A phenylalanine on a strand near the target's N-terminus was the landmark of this site, with aliphatic side chains and a polar loop close by. The target was a BppU N-terminal domain-containing protein from Bacillales, possibly just one domain of it, and the binder was a nanobody.

Target sequence: MTARNQNFVMYAGDTVEIEVPVANTDLTGVTIKWAMKRSVKGDNTLYRETPSGIEITDAAAGIFMIKLESIDTKDLIGSFYHEAELMDAIGNVSTIMTGTITIKPSGV

Starting nanobody: QVQLVESGGGLVQAGGSLRLSCVVSGSDIDNKVVGWYRQAPGKQRELVAAIMQGDWKIYVDSVKGRFTISKDNAKKTVYLQMNSLKPEDTADYFCNLYLDENGDESVWGQGTQVTVSS

Here is the predicted structure of the unmutated complex.
Amino acid sequence: MTARNQNFVMYAGDTVEIEVPVANTDLTGVTIKWAMKRSVKGDNTLYRETPSGIEITDAAAGIFMIKLESIDTKDLIGSFYHEAELMDAIGNVSTIMTGTITIKPSGV
Amino acid sequence: QVQLVESGGGLVQAGGSLRLSCVVSGSDIDNKVVGWYRQAPGKQRELVAAIMQGDWKIYVDSVKGRFTISKDNAKKTVYLQMNSLKPEDTADYFCNLYLDENGDESVWGQGTQVTVSS
């Protein structure tokens, strides 16, 4: 099941950790991929996947973390589409969430 | 009219803890982005943590592992638990509620001062 409208706001250039709960899901043995794009059908502006840039911090609780460094977003402003995929241990792939990220200017 | 009221600030020694509260009136917070920001004297206001739709949480790197944001939708309250406080955490702390999903309109509280002594 896809969690839609997972929207959030961040400031350009902040080094941030985004903690994401996946309801009712054990993340043991899964692969997670995440992408941020200007539009649904566009090229990736940012991309992350386990274990590089995405850490499953509590598999039993369904929690993973996305790390964004300052360099990743410091020159970005505006609205972006984002989505995440889960591939389970036997190879089934599903989109687990979609939404909008708004990046606001930091003033520096 | 939407209003935000912060409380829980004060003077604390380094290594100590404080819990800030932000009570929202005039709106629910279920599907809203509520964030904690801070401003030290002579500096620009900066994000500390935010809790978002779907209970996503964002933290700036300097507070990750020390601060925890949470909310109680029934009480229309957002909390910031601050542990292992450092003198550089000294600032006025403000909560902010985004009124729209793109973050173009928001409401600020009046702030609560946190002072961490060495």

Every structure and binding outcome here was a prediction, with no affinity measurement behind it. Numbering runs sequentially along each chain and follows no antibody scheme.

That phenylalanine, target F8, initially lay against M52 and W56 of the binder's CDR2, while binder I58 rested on target V16 and I18. Binder K57, Y59 and D61 made backbone hydrogen bonds with target E19, E17 and T15, respectively, much as paired strands do. From CDR3, Y98 touched target V9 and the G103 backbone bonded to target K104. Each variant was compared with the reference, meaning the best design up to that point.

## Variant 1: M52H, Q53L, G54E, W56F

The CDR2 edits M52H, Q53L, G54E and W56F left computed binding about level. H52 gave up methionine's contact with target F8 but hydrogen-bonded to the backbone of target N5 and N7. F56 still covered target F8, although without the indole nitrogen it lost the hydrogen bond to target Q6. L53 and E54 had little to do with the interface. Gains and losses may have cancelled, and the starting design remained the reference.

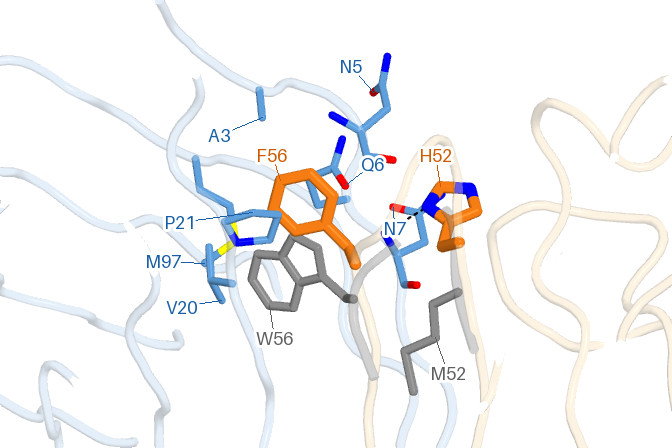
W56F and M52H near target N5, Q6, N7 and V20, with old side chains in gray, new ones in orange and target residues in blue. In every panel, a dashed line is a polar contact in that particular model; a bond that most other predictions lack is treated as absent in the text.

## Variant 2: I58F

With I58F alone in CDR2, computed binding went down. Isoleucine had fitted against target V16 and I18, whereas the phenylalanine variant could not be placed reliably on the target. Both side chains are hydrophobic, so the ring's size or shape was the likelier problem.

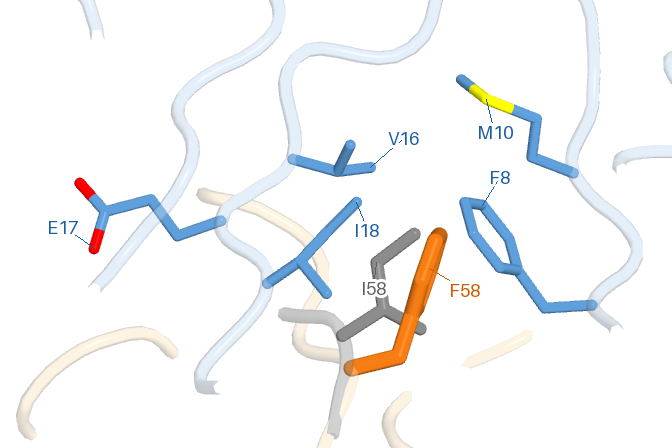
I58F with target F8, M10, V16 and I18.

## Variant 3: I58P, E101N

Combining I58P in CDR2 with E101N in CDR3 sent computed binding sharply down. No dependable complex emerged. Binder E101 had only grazed the target, while I58 sat between residues that paired with the target's backbone. Proline could have distorted that stretch, though the edits were not separated.

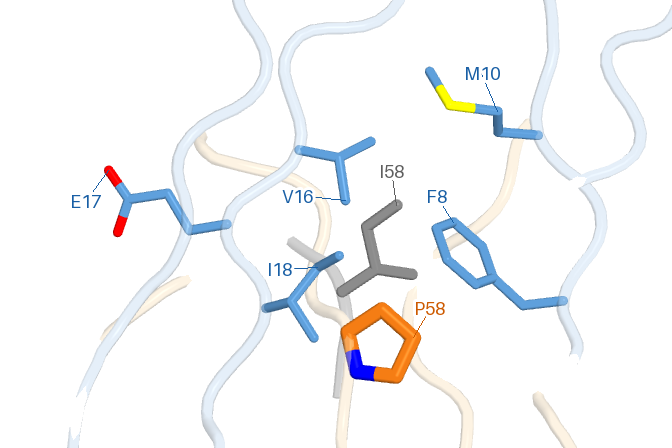
I58P beside target V16, E17 and I18.

## Variant 4: N102Q

The CDR3 edit N102Q made essentially no difference to computed binding. Asparagine had skimmed target V9, S79 and T102, and glutamine gained a backbone hydrogen bond to the last of these. Such a bond may do little more than replace one to water. The edit was not kept.

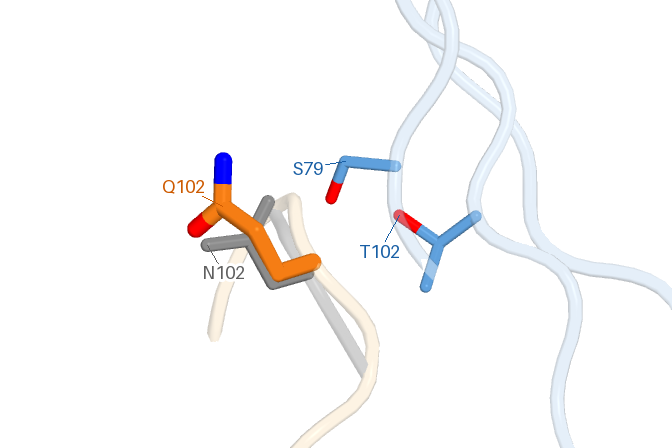
N102Q next to target S79 and T102.

## Variant 5: G54S, Y59S

G54S and Y59S, both in CDR2, underperformed heavily in silico. G54 had been at the fringe of target Q6 and P21, and Y59 had paired with the backbone of target E17, but the variant's placement was too uncertain to read. Serine can make the same backbone bond, so the cost may have come from losing the tyrosine ring or glycine's freedom to turn.

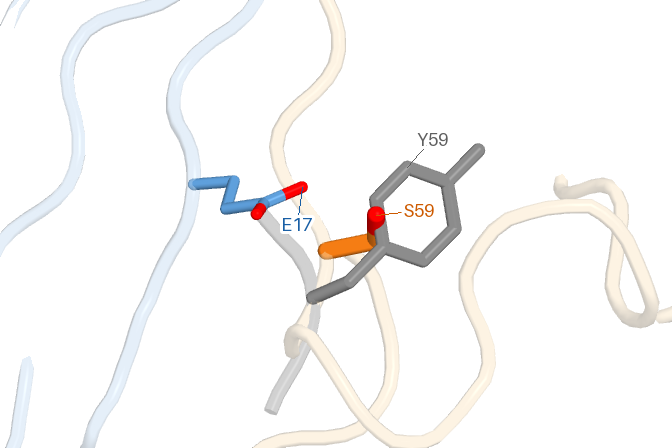
Y59S opposite target E17.

## Variant 6: K57G, I58Y

Computed binding fell steeply with the CDR2 pair K57G and I58Y. The original residues had paired with target E19 and covered target V16 and I18, and no trustworthy arrangement was found for their replacements. Glycine may have loosened the strand, while tyrosine may have shared phenylalanine's difficulty at binder position 58.

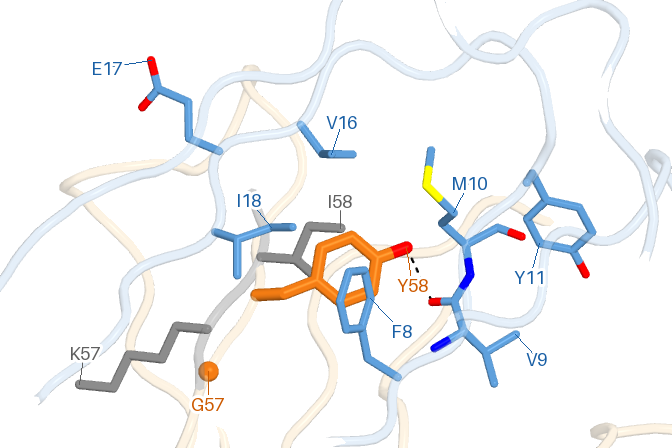
I58Y and K57G with target F8, M10, V16, E17 and I18.

## Variant 7: D55K, W56M, I58Q, Y98L

A variant carrying D55K, W56M and I58Q in CDR2 plus Y98L in CDR3 underperformed in silico. M56 still touched target Q6, F8 and V20, but lost tryptophan's hydrogen bond and its reach to target I18, H82 and M97. Q58 set a polar amide against the greasy target V16 and I18, L98 let go of target V9, and K55 stayed peripheral. Poorer hydrophobic coverage was a plausible shared cause.

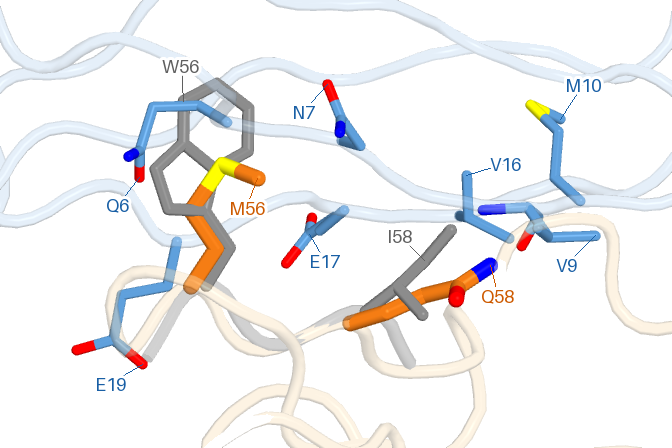
W56M and I58Q near target Q6, V16, E17 and E19.

## Variant 8: M52A, N102Y

M52A in CDR2 and N102Y in CDR3 together outperformed the reference in silico. Alanine gave up methionine's close contact with target F8. Y102 made a backbone hydrogen bond to target T102, as glutamine had, and also lay against target S79 and T100. A broad ring can cover such short side chains well, although extra room in CDR2 may also have helped. Both edits were carried forward.

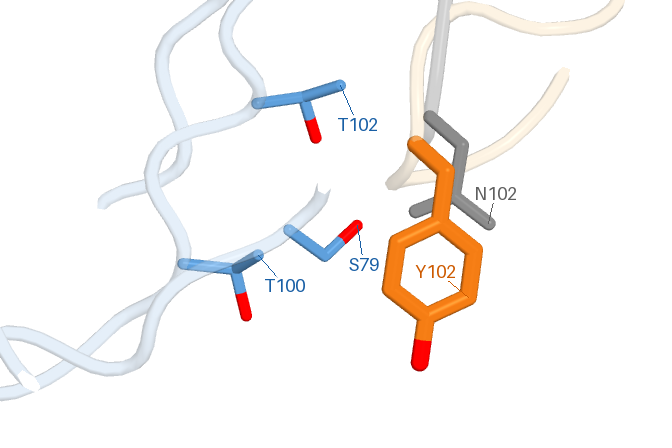
N102Y with target S79, T100 and T102.

## Variant 9: V33L

The single CDR1 edit V33L drove computed binding up by a wide margin. Valine had only brushed target N7, while leucine, longer by a carbon, reached target F8 and V9. Binder E101 also settled against target N7. The added reach probably buried hydrophobic surface that valine had left uncovered, and L33 became part of the reference.

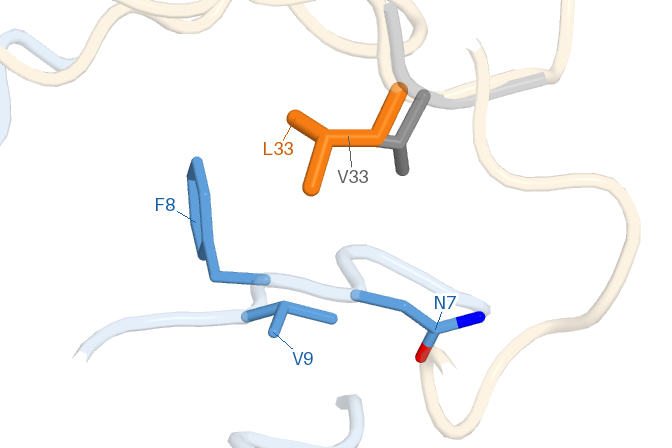
V33L beside target N7, F8 and V9.

## Variant 10: A52S, Y59M, Y98D, D104P

With A52S and Y59M in CDR2 and Y98D and D104P in CDR3, computed binding went far down. S52 touched target F8 and M59 preserved the backbone pairing, but D98 offered target V9 only a glancing carboxylate in place of a ring. Binder Y102 came off target S79 and T100, and a salt bridge between binder K57 and target E19 disappeared. P104 had no stable contact of its own, though it may have reshaped CDR3.

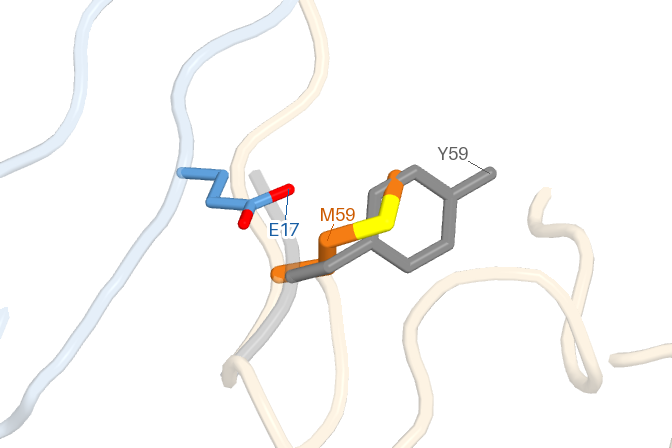
Y59M next to target E17.

## Variant 11: Q53H

On its own, Q53H in CDR2 underperformed in silico. Both side chains made only slight contact with target R4, N5 and Q6, so the local contacts did not explain the result. Over in CDR3, Y102 lost its backbone hydrogen bond to target T102, with no obvious link to the edit.

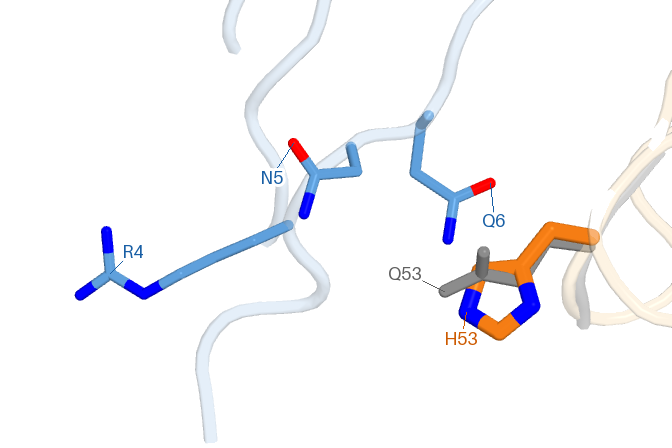
Q53H alongside target R4, N5 and Q6.

## Variant 12: I58V, G103P

Pairing I58V in CDR2 with G103P in CDR3 brought a large drop in computed binding. Valine retained the contacts isoleucine now had with target F8, V16 and I18. P103 lost glycine's backbone bond to target K104. The binder also lost the K57 salt bridge, the E101 contact with target N7 and the Y102 contact with target S79. That pattern suggested a CDR3 strained by proline, without excluding a cost from the smaller valine.

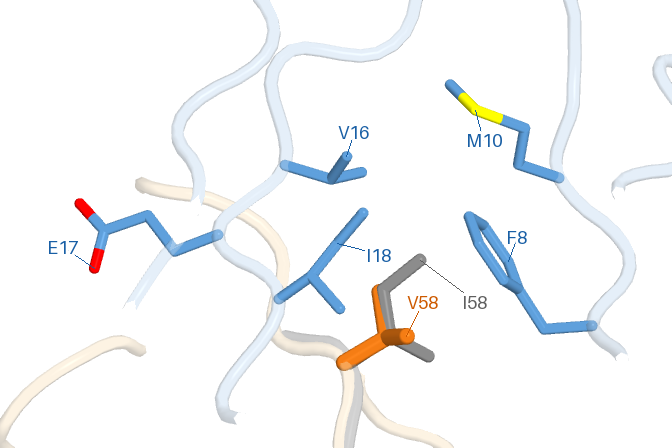
I58V with target F8, V16 and I18.

## Variant 13: Q53S, D55N, W56V, I58L

Computed binding went up when Q53S, D55N, W56V and I58L entered CDR2 together. S53 hydrogen-bonded to target Q6 and the backbone of target N5, where glutamine had hardly engaged. V56 lost tryptophan's hydrogen bond yet still touched target Q6, F8, V20 and M97. L58 kept isoleucine's partners, and N55 stayed at the margin.

Elsewhere, binder A50 met target F8, the G54 backbone bonded to target Q6, and framework Y37 bonded to target Y11, although Y102 lost its hold on target T100 and T102. Smaller side chains may have let CDR2 sit closer, but no single edit could be credited. All four were carried forward.

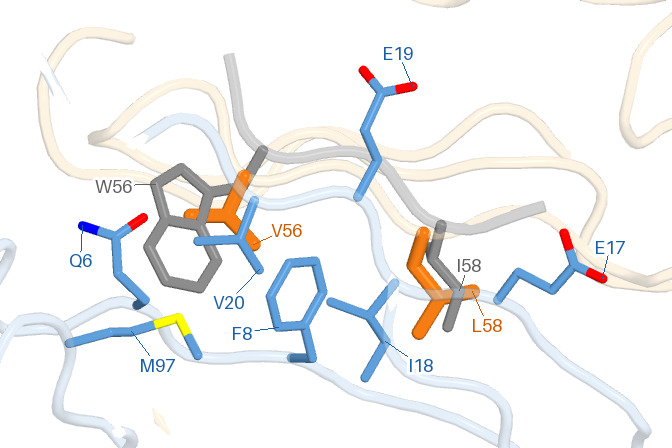
W56V and I58L among target Q6, F8, I18, V20 and M97.

## Variant 14: Y59K, Y98I

Y59K in CDR2 with Y98I in CDR3 underperformed the new reference in silico. K59 kept the backbone pairing and added a salt bridge to target E19, and I98 still touched target V9. However, framework Y37 and L47 both came away from target Y11. The new charge pair apparently could not make up for what was lost with the tyrosines.

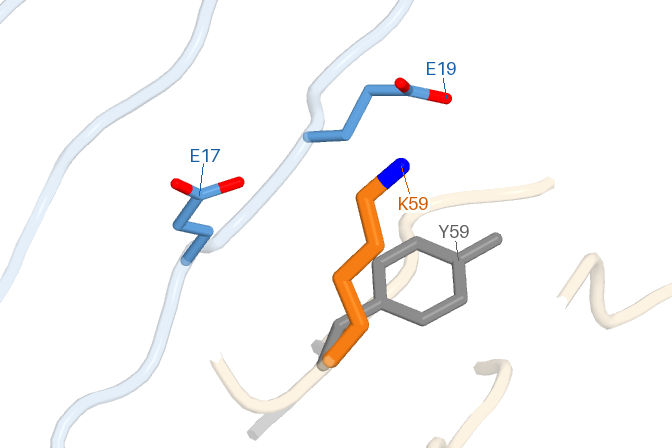
Y59K near target E17 and E19.

## Variant 15: A52W, G54Y

After the CDR2 edits A52W and G54Y, computed binding was far lower. W52 extended beyond target F8 to N5 and Q6, while Y54 touched target A3 and forfeited glycine's bond to target Q6. Binder A50 left target F8, and Y37 left target Y11. The large rings may have propped the binder away from its earlier seat.

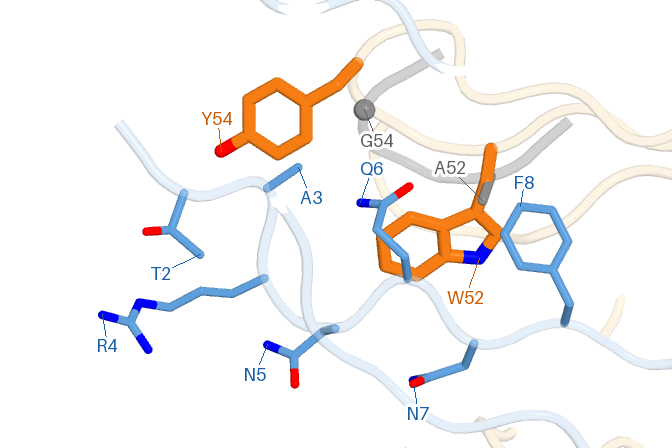
A52W and G54Y with target A3, N5, Q6 and F8.

## Variant 16: N31D, A52L, S53R, V56Y

N31D in CDR1, together with A52L, S53R and V56Y in CDR2, underperformed badly in silico. Binder position 31 stayed out of contact. L52 and Y56 touched more of the target than their predecessors, but R53 traded serine's bonds to target N5 and Q6 for one to the backbone of target R4. The framework lost target Y11, although its Q44 bonded to the backbone of target G107. Crowding in CDR2 again seemed likely.

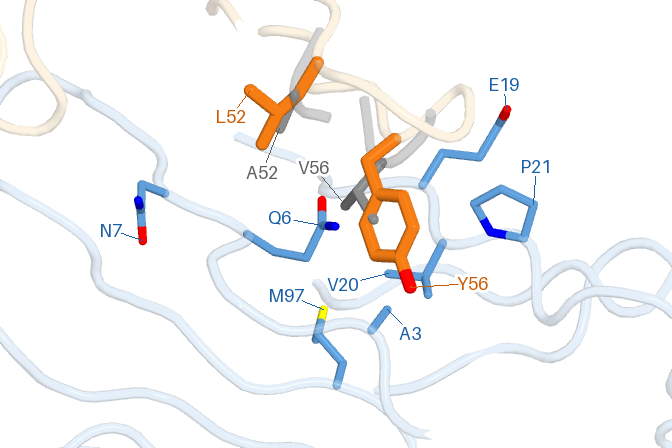
V56Y and A52L near target A3, Q6, N7, V20 and M97.

## Variant 17: Y59K, D104E

Computed binding dropped a long way with Y59K in CDR2 and D104E in CDR3. K59 still paired with target E17, this time without a salt bridge. Binder D104 had formed a salt bridge with target K104, which the longer glutamate failed to keep despite its identical charge. Y102 regained its bond to target T102, but Y37 and L47 lost target Y11. Either edit could have contributed.

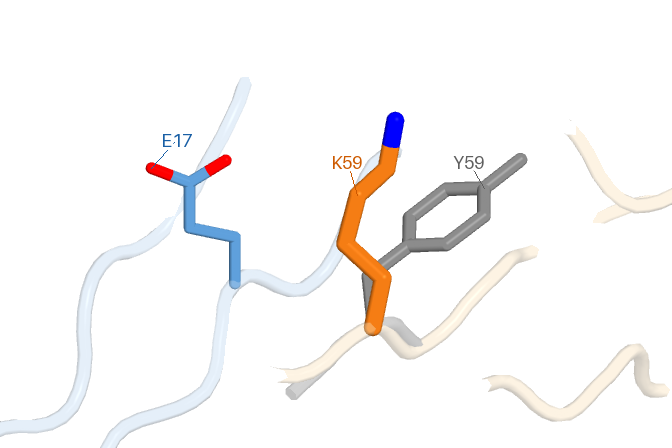
Y59K beside target E17.

## Variant 18: L58Y, Y59F

The CDR2 combination of L58Y and Y59F greatly underperformed in silico. Y58 kept leucine's hydrophobic partners and added a hydrogen bond to target Q6, while F59 maintained the backbone pairing. Despite gains at binder S53 and Y102, framework Y37 and Q44 lost target Y11 and G107. The result fitted the earlier trouble with rings at position 58, though the missing hydroxyl at 59 could also have mattered.

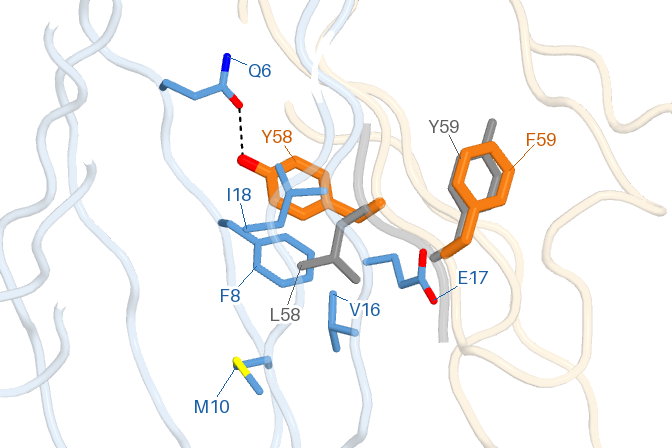
L58Y and Y59F with target Q6, F8, V16, E17 and I18.

## Variant 19: V56Y

Made alone, the CDR2 edit V56Y moved computed binding down. Tyrosine kept valine's partners and also reached target A3 and P21. In exchange, binder A50 lost target F8, and S53 swapped its earlier hydrogen bonds for a backbone bond to target Q6. Tryptophan and phenylalanine had been accommodated here in earlier designs, so the ring probably conflicted with this particular arrangement of the loop.

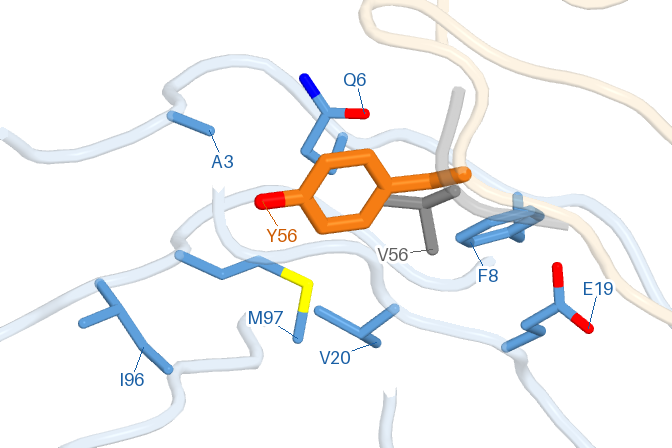
V56Y among target A3, Q6, F8, V20 and M97.

## The final design and what the target favored

Variant 13 was the best overall and far outperformed the starting nanobody in silico, with a confidently predicted interface. It carried V33L, M52A, Q53S, D55N, W56V, I58L and N102Y.

Final sequence: QVQLVESGGGLVQAGGSLRLSCVVSGSDIDNKLVGWYRQAPGKQRELVAAIASGNVKLYVDSVKGRFTISKDNAKKTVYLQMNSLKPEDTADYFCNLYLDEYGDESVWGQGTQVTVSS

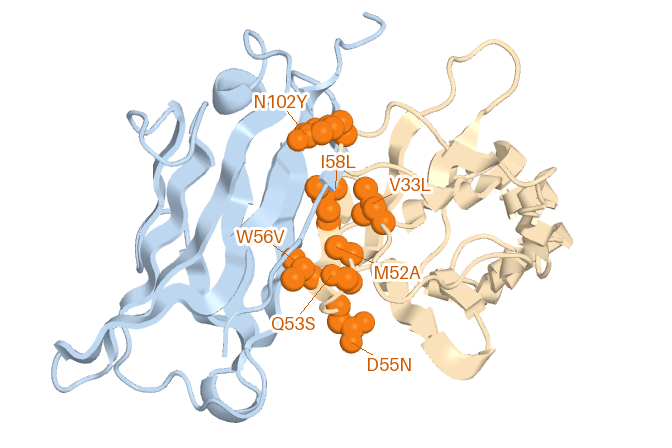
The whole final complex, with the target in pale blue, the binder in pale orange and side chains that differ from the start as orange spheres.

Above all, the predictions favored surrounding target F8 with small and medium aliphatic side chains: binder L33, A50, A52, V56 and L58. Leucine at 33 had the clearest support, since it gave a large computed gain by itself. Beside that cluster, a short polar S53 and a flexible G54 supplied hydrogen bonds to the target's N5 and Q6 loop.

The favored design also kept binder residues 57, 59 and 61 paired with the backbone of target E19, E17 and T15, and framework Y37 and L47 against target Y11. In CDR3, it placed tyrosines at 98 and 102 on target V9 and S79, with G103 and D104 engaging target K104. Every variant that replaced binder Y59 or Y98 underperformed in silico, although neither was edited alone.

The predictions disfavored aromatic rings at binder position 58 and, once CDR2 was compact, tyrosine at 56. With less certainty, because the edits mostly came in groups, they also argued against bulk at 52 to 54 in that compact loop and against proline in the paired strand or CDR3. Larger side chains often gained local contacts while others vanished across the interface, so the predictions favored side chains just large enough to reach the target while leaving the rest of the binder seated.